User: What surface of the target does this minibinder cover? The target is a YabP/YqfC family sporulation protein from Bacillota, possibly a single domain of it.

Target sequence: MAFSKELEEKLGQVVGEVTCRIEWLPNLGVIVEGGKGLYYYSPECVKVRAKGGMVVVEGEGLYVYETRTDEVVLRGRAASVRWE

Starting binder sequence: GPEEEQYRRAERIFEENAPEALALAEEYGISPEEAKNDFIIGVVMYLLLGREEYLEMEEEFLEEAEEEGDEEEANIVRFRIDLANVVYDILDQ

The predicted pose of the binder on its target:
């Protein structure tokens, strides 16, 4: 078994199932891998649906750039990103 | 810019269809404020995905909510599906 594959399996066992991955690119946007649509949208606040909760992005000029089955891509100036 | 266009376009569409959207929201027991936001989300996603993919996504959310017994979420998703079937025909241009 490759070293990185074994590490990934052990991390999953320790932290439980990973529900989403968030990539915050300041001044460009936020990518929510594992995001499944929205609970709320305004240019100042976007709440992205995810398994077990939601990702709350606050900022200015937020908009949905792209969405797929398990991905929401937001553009704009995100000031905060948190899990609820 | 793109951020102002996306929100303003969806908000304008809501305003042009508010009587129908709010009448439907009342049938679902959804407040006018929540109905407006759900409408805006629906328009944005419908325009990004197209009708078939958007409805497929909402139907998956409905199945999940029903399996979890989350009746509040199921009710909101049913409202969004009904909006797409009753109001969003103007978006198919």
């Amino acid at each position: 078994m490759a070293f990185s594959k074994e590490l990934e399996e052990k991390l999953g066992q320790v932290v439980g199932e990973v529900t989403c991955r968030i990539e915050w690119l300041p001044n460009l946007g936020v990518i929510v891998e594992g995001g499944k649509g929205l609970y709320y949208y305004s240019p100042e606040c976007v709440k992205v649906r995810a398994k077990g909760g939601m990702v709350v992005v606050e900022g200015e000029g937020l908009y949905v750039y792209e969405t797929r089955t398990d991905e929401v891509v937001l553009r704009g100036r995100a000031a905060s990103v948190r899990w609820e | 810019g793109p951020e102002e266009e996306q929100y303003r376009r969806a908000e304008r569409i809501f305003e042009e269809n508010a009587p129908e959207a709010l009448a439907l929201a009342e049938e679902y027991g959804i407040s006018p404020e929540e109905a407006k936001n759900d409408f805006i989300i629906g328009v944005v996603m419908y325009l990004l995905l197209g009708r078939e993919e958007y409805l497929e996504m909402e139907e998956e959310f409905l199945e999940e909510a029903e399996e979890e017994g989350d009746e509040e979420e199921a009710n909101i998703v049913r409202f969004r599906i009904d909006l797409a079937n009753v109001v969003y025909d103007i978006l198919d241009q």

Model: It covers a patch of strands and adjoining loops, mainly the target's Lys36 to Pro43 and Gly61 to Thr69, with Arg49 nearby. Tyrosines and aliphatic side chains lie there among polar and charged ones. Nothing here is measured: the structures and all effects on binding are a model's predictions.

User: The first step makes Tyr46→His in binder helix 2 and Met57→Leu in helix 3. Neither original residue has a steady target contact. What happens?

Model: The pair is predicted to improve binding and becomes the working design. His46 makes no steady contact, but Leu57 meets the target's Lys36, and the binder's Leu49 and Glu53 reach target Arg68 and Thr69, while a few contacts elsewhere lapse. Leucine may suit the lysine's hydrocarbon stem, though neither mutation can be credited alone.

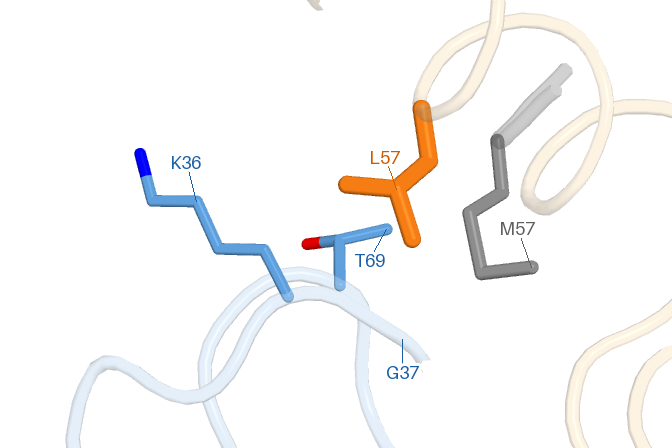
Met57→Leu near target Lys36, Gly37 and Thr69, with the old side chain gray, the new one orange and target residues blue. Each close-up shows one of several predicted models, with close polar atoms joined by dashes; the text counts only contacts that most of the models share.

User: What about Gln6→Ala with Glu53→Gln? Gln6, in helix 1, nestles against the target's Tyr41 and Val64, hydrogen bonding to the tyrosine and the valine's backbone. Glu53 touches target Thr69.

Model: The predicted effect is negative. Gln53 still touches Thr69, but Ala6 has no steady contact, and the binder's Pro2 and Glu3 slip from target Tyr63 and Gly61. Losing glutamine's hydrogen bonds probably loosens helix 1, although the mutations are not separated.

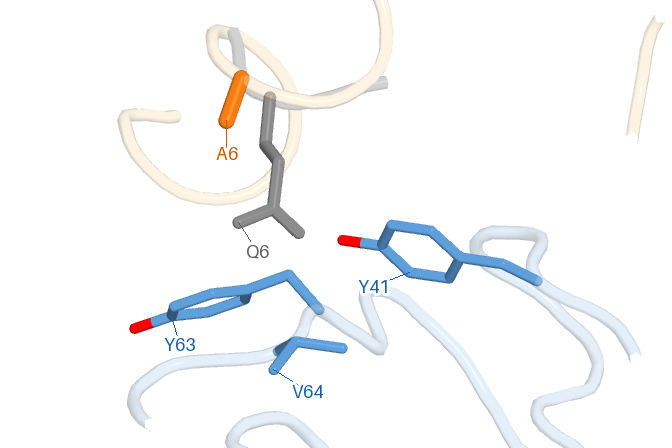
Gln6→Ala beside target Tyr41, Tyr63 and Val64.

User: Suppose we make Leu49→Lys and Glu58→Trp. The binder's Leu49, in a loop, lies against target Thr67, Arg68 and Thr69, and Glu58 forms a salt bridge with the target's Arg49.

Model: Predicted affinity falls. Lys49 has only a hydrogen bond to Thr67, and Trp58 rests on target Tyr39 without the salt bridge. These new contacts apparently fail to repay the losses, and either mutation could be responsible.

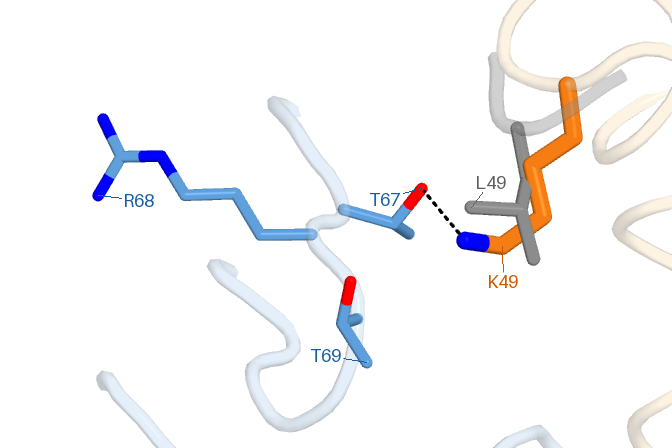
Leu49→Lys with target Thr67, Arg68 and Thr69.

User: How does Tyr7→Lys fare? This helix 1 ring lies across the target's Tyr41, Ser42 and Pro43.

Model: It is predicted to be harmful. Lys7 retains only Pro43, and the binder's Gln6 and Val44 also lose close packing with Tyr41. A flexible, charged side chain probably covers that target ring poorly.

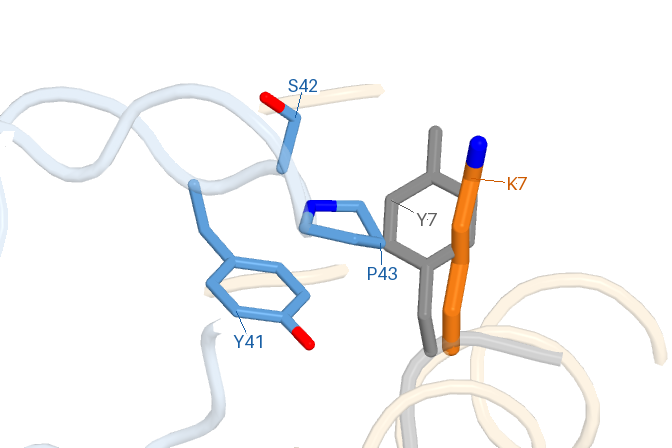
Tyr7→Lys next to target Tyr41, Ser42 and Pro43.

User: And Asn37→Met with Leu49→Thr? Asn37, in helix 2, touches target Tyr40 and hydrogen bonds to the backbone of target Tyr41. Leu49 spans target Thr67 to Thr69.

Model: Together they are predicted to impair binding. Met37 touches both tyrosines but loses the hydrogen bond, and the shorter Thr49 reaches only Thr67. An unpartnered target backbone group or reduced loop coverage could each explain it.

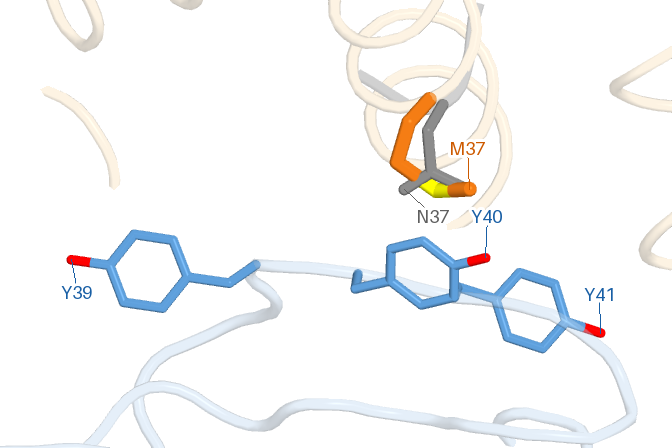
Asn37→Met by target Tyr39, Tyr40 and Tyr41.

User: Take Asp38→His and Glu73→Met. Both original residues graze the target's Tyr39, and Glu73, in helix 4, also brushes target Arg49.

Model: This step is predicted to be neutral, so the working design stays. Both replacements just skim Tyr39, suggesting that these positions are too peripheral for their charges to matter much.

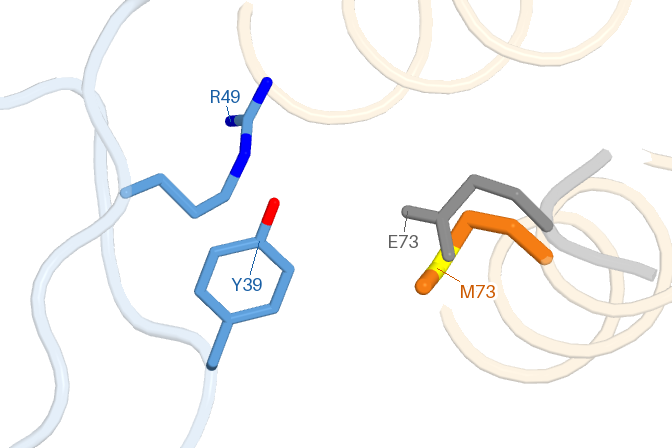
Glu73→Met near target Tyr39 and Arg49.

User: What does Phe61→Val do? The binder's Phe61, in helix 3, rests against target Lys36 and Arg49.

Model: Predicted affinity hardly moves, and the mutation is not kept. Val61 holds Arg49 but loses Lys36, and the binder's Glu53 leaves target Thr69. Neither lost contact seems essential.

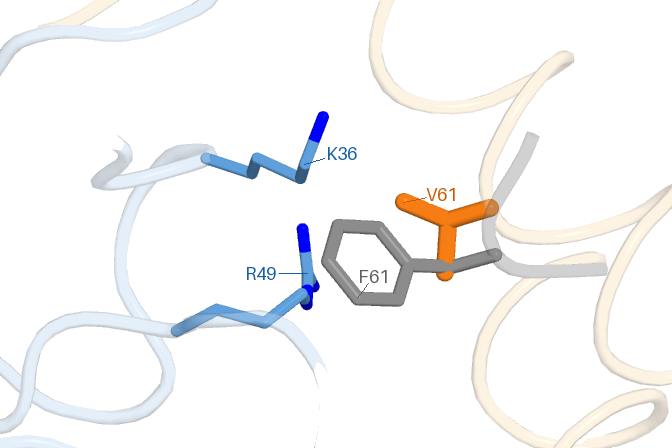
Phe61→Val with target Lys36 and Arg49.

User: Now Val44→Leu, in helix 2. The valine sits against the target's Tyr41 and Val64.

Model: That is predicted to be deleterious. Leu44 keeps Tyr41 but loses Val64 despite being larger. Shape seems to matter here, with a short side chain branched near the backbone fitting both neighbors better.

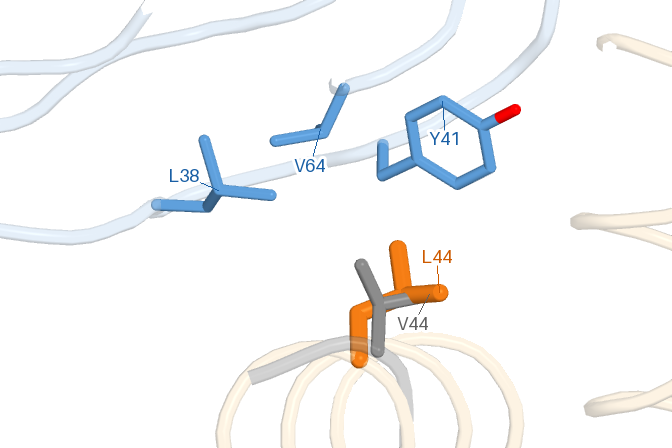
Val44→Leu among target Leu38, Tyr41 and Val64.

User: And Leu48→Phe, a turn farther along that helix? The leucine touches target Val64 and Thr67.

Model: The mutation is predicted to be beneficial and joins the working design. Phe48 keeps both contacts and adds the target's Tyr65 and Glu66, while the binder's Ile41 and Met45 reach target Tyr39 and Leu38. The broad, flat ring likely covers more of the strand than leucine can.

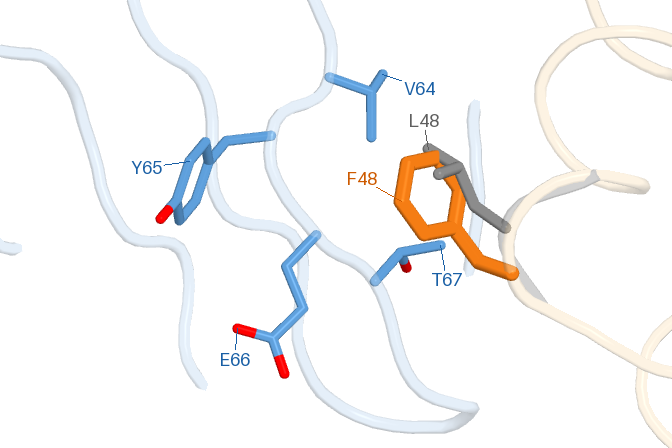
Leu48→Phe along target Val64, Tyr65, Glu66 and Thr67.

User: What comes of Ile76→Leu in helix 4, where the isoleucine has no steady target contact?

Model: It is predicted to be harmless, and is not carried forward. Leu76 does reach the target's Tyr39, but that added contact evidently brings little.

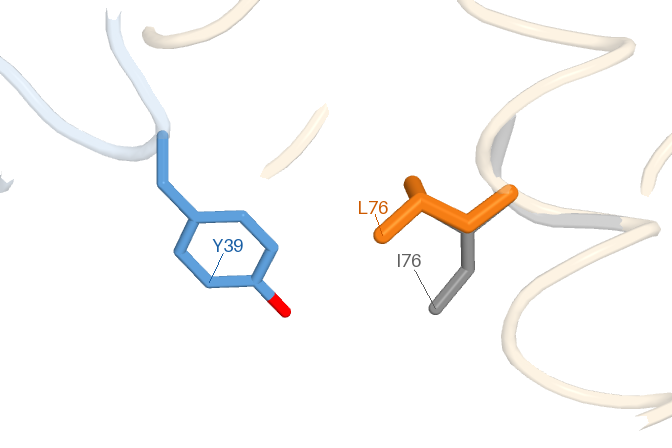
Ile76→Leu near target Tyr39.

User: Consider Glu3→Ala and Ala18→Glu, both in helix 1. Glu3 touches the target's Gly61 and Tyr63, and Ala18 has no steady partner there.

Model: Predicted binding is about the same, so neither is adopted. Ala3 keeps both contacts and adds target Leu62, while Glu18 stays clear. Position 3 seems not to need a long, acidic side chain.

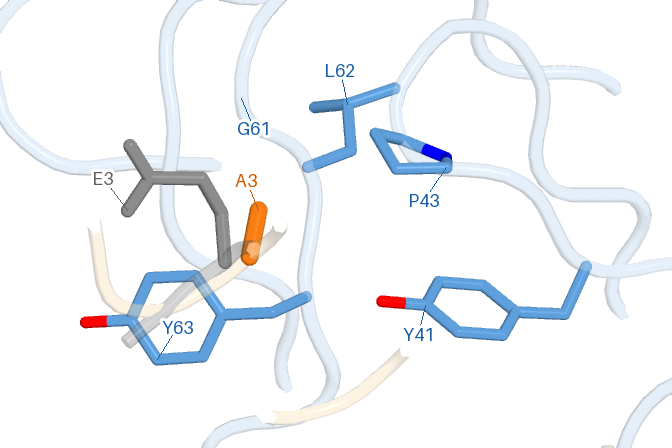
Glu3→Ala with target Gly61, Leu62 and Tyr63.

User: What if Glu3→Ala comes with Tyr7→Met? Glu3 again starts against target Gly61 and Tyr63, and Tyr7 against target Tyr41, Ser42 and Pro43.

Model: The combination is predicted to be neutral and is set aside. Ala3 keeps its partners, and Met7 holds Tyr41 and Pro43, although the binder's Gln6 loses its hydrogen bond to Tyr41 and Val44 loses touch with it. Unlike lysine, methionine still covers that ring, which may be what position 7 mainly needs.

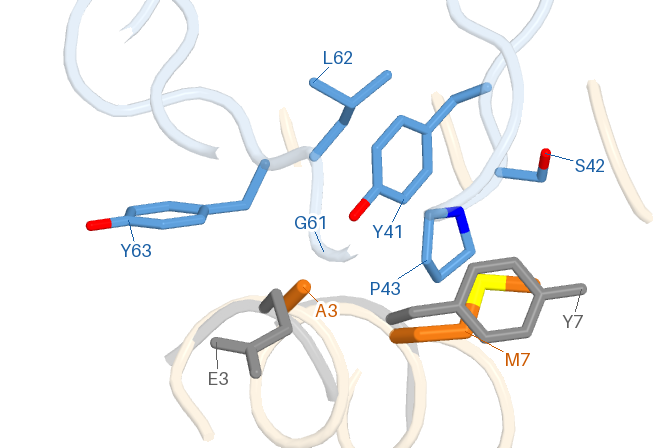
Glu3→Ala and Tyr7→Met near target Tyr41, Pro43, Gly61 and Tyr63.

User: How about Val44→Gln with Phe48→His? Val44 contacts the target's Tyr41 and Val64, and Phe48 lies along target Val64 to Thr67.

Model: Here the predicted effect is negative. Gln44 retains only Tyr41, and His48 only Glu66 and Thr67. The binder's Gln6 also loses its packing with Val64. Stripping cover from that hydrophobic target residue is a plausible cause, though each mutation's share is unknown.

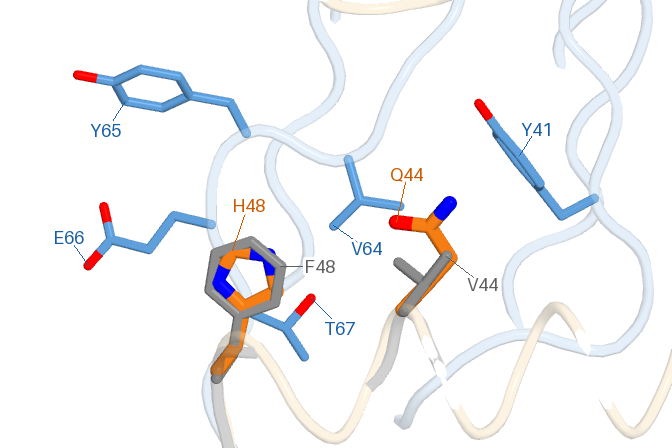
Phe48→His and Val44→Gln beside target Tyr41 and Val64 to Thr67.

User: And Phe61→Tyr, where the phenylalanine leans on target Lys36 and Arg49?

Model: There is no clear predicted change, and phenylalanine stays. Tyr61 keeps both contacts and adds a hydrogen bond to the backbone of target Ala50. That bond may merely replace one the same groups could make with water.

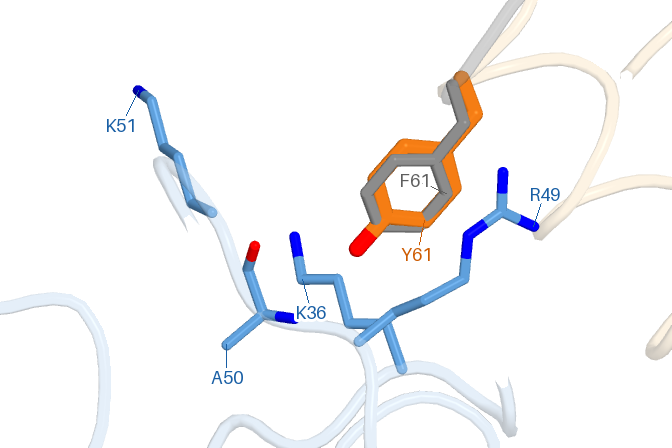
Phe61→Tyr with target Lys36, Arg49 and Ala50.

User: Then take Ile41→Tyr and Glu53→Ile. The binder's Ile41, in helix 2, fits against target Leu38, Tyr39 and Tyr40, and Glu53 touches target Thr69.

Model: Predicted affinity falls sharply. The binder's new Tyr41 contacts only Leu38, hydrogen bonding to its backbone, and Ile53 just grazes Thr69. The binder's Asn37 loses its hydrogen bond to the target's Tyr41, and Ile40 loses contact with that residue too. The bulky ring probably unseats helix 2, though a contribution from Ile53 cannot be excluded.

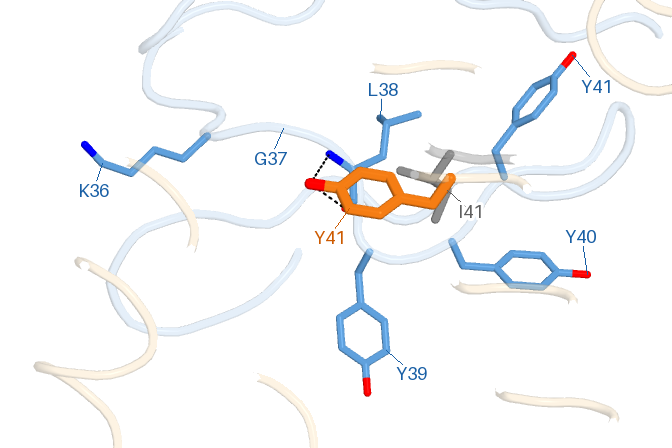
Ile41→Tyr against the target stretch from Lys36 to Tyr41.

User: What is expected of Glu58→Asp? This helix 3 glutamate forms a salt bridge with the target's Arg49.

Model: The mutation is predicted to be harmless but is not retained. The shorter Asp58 has no steady target contact, so the bridge appears dispensable. That points toward Leu49→Lys or the tryptophan itself as the trouble in their earlier pairing.

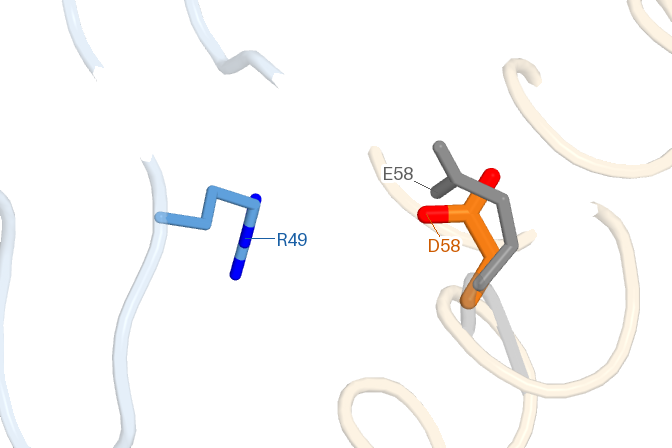
Glu58→Asp near target Arg49.

User: And Val44→Thr with Glu73→Gly? Val44 sits against target Tyr41 and Val64, while Glu73 only brushes target Tyr39.

Model: The predicted result is neutral, leaving the working design as it is. Gly73 has no steady contact, and Thr44 keeps both partners. Threonine shares valine's branched shape, which may be why it reaches Val64 when leucine and glutamine do not.

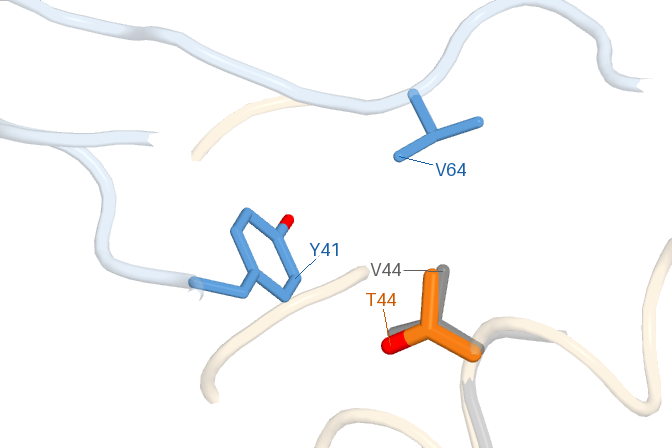
Val44→Thr with target Tyr41 and Val64.

User: What about Phe61→His, again replacing the ring against target Lys36 and Arg49?

Model: Predicted affinity holds level, and the mutation is not taken up. His61 hydrogen bonds to the Lys36 backbone and to Arg49, which it also rests against, while the binder's Glu58 loses its salt bridge. Valine, tyrosine and histidine all fare similarly, so the position looks permissive.

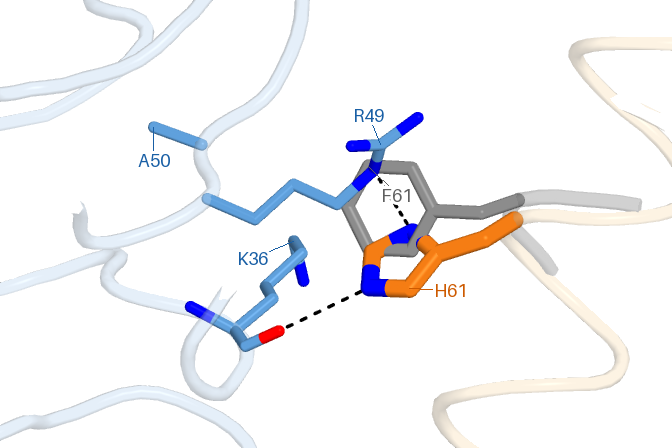
Phe61→His beside target Lys36, Arg49 and Ala50.

User: How do Asp38→Asn and Phe48→Gly fare? Asp38 skims the target's Tyr39, and Phe48 covers target Val64 to Thr67.

Model: They are predicted to impair binding. Asn38 has no steady contact, and Gly48 only just reaches Thr67. Glycine leaves the strand uncovered and may destabilize the helix, making it the likelier cause, though it is not isolated.

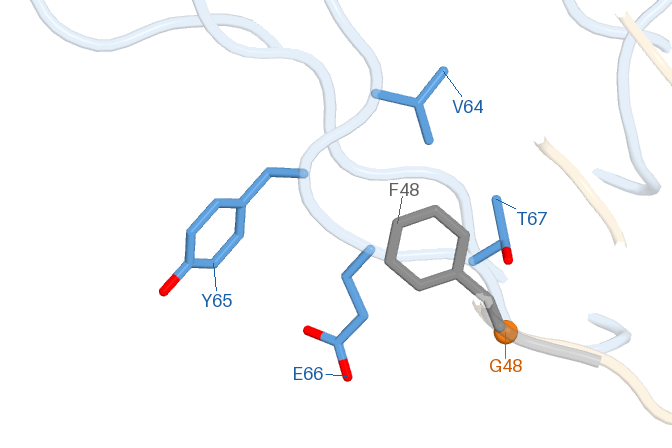
Phe48→Gly along target Val64, Tyr65, Glu66 and Thr67.

User: Which design comes out best overall?

Model: The one carrying Tyr46→His, Met57→Leu and Leu48→Phe. It is predicted to bind far better than the start, and its interface is modelled with confidence.

Final binder sequence: GPEEEQYRRAERIFEENAPEALALAEEYGISPEEAKNDFIIGVVMHLFLGREEYLELEEEFLEEAEEEGDEEEANIVRFRIDLANVVYDILDQ

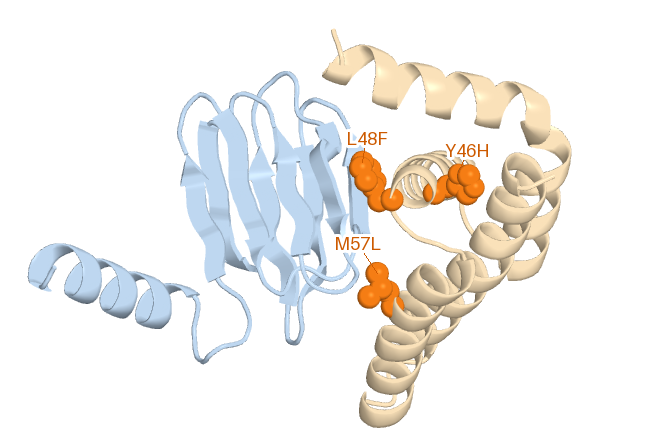
The whole final complex, with the target pale blue, the binder pale orange and side chains that differ from the start as orange spheres.

User: So what does this target want from a binder?

Model: The predictions favor close packing from helix 2 over the target's Leu38 to Tyr41 and Val64 to Thr67. On the binder, that means a broad hydrophobic ring at 48, a small branched side chain such as valine or threonine at 44, and isoleucine at 41. Position 7 suits tyrosine or methionine covering the target's Tyr41.

With less certainty, since the evidence comes from paired mutations, they favor keeping the binder's Gln6 and Asn37, which hydrogen bond to the target backbone, along with Leu49 in the loop and the His46 and Leu57 pair. Binder positions 3, 38, 58, 61, 73 and 76 accept some variation, and extra contacts from 61 or 76 bring no clear predicted gain.

The predictions argue against lysine at binder position 7 and leucine at 44, and probably against tyrosine at 41, histidine or glycine at 48, and any replacement that abandons those backbone hydrogen bonds.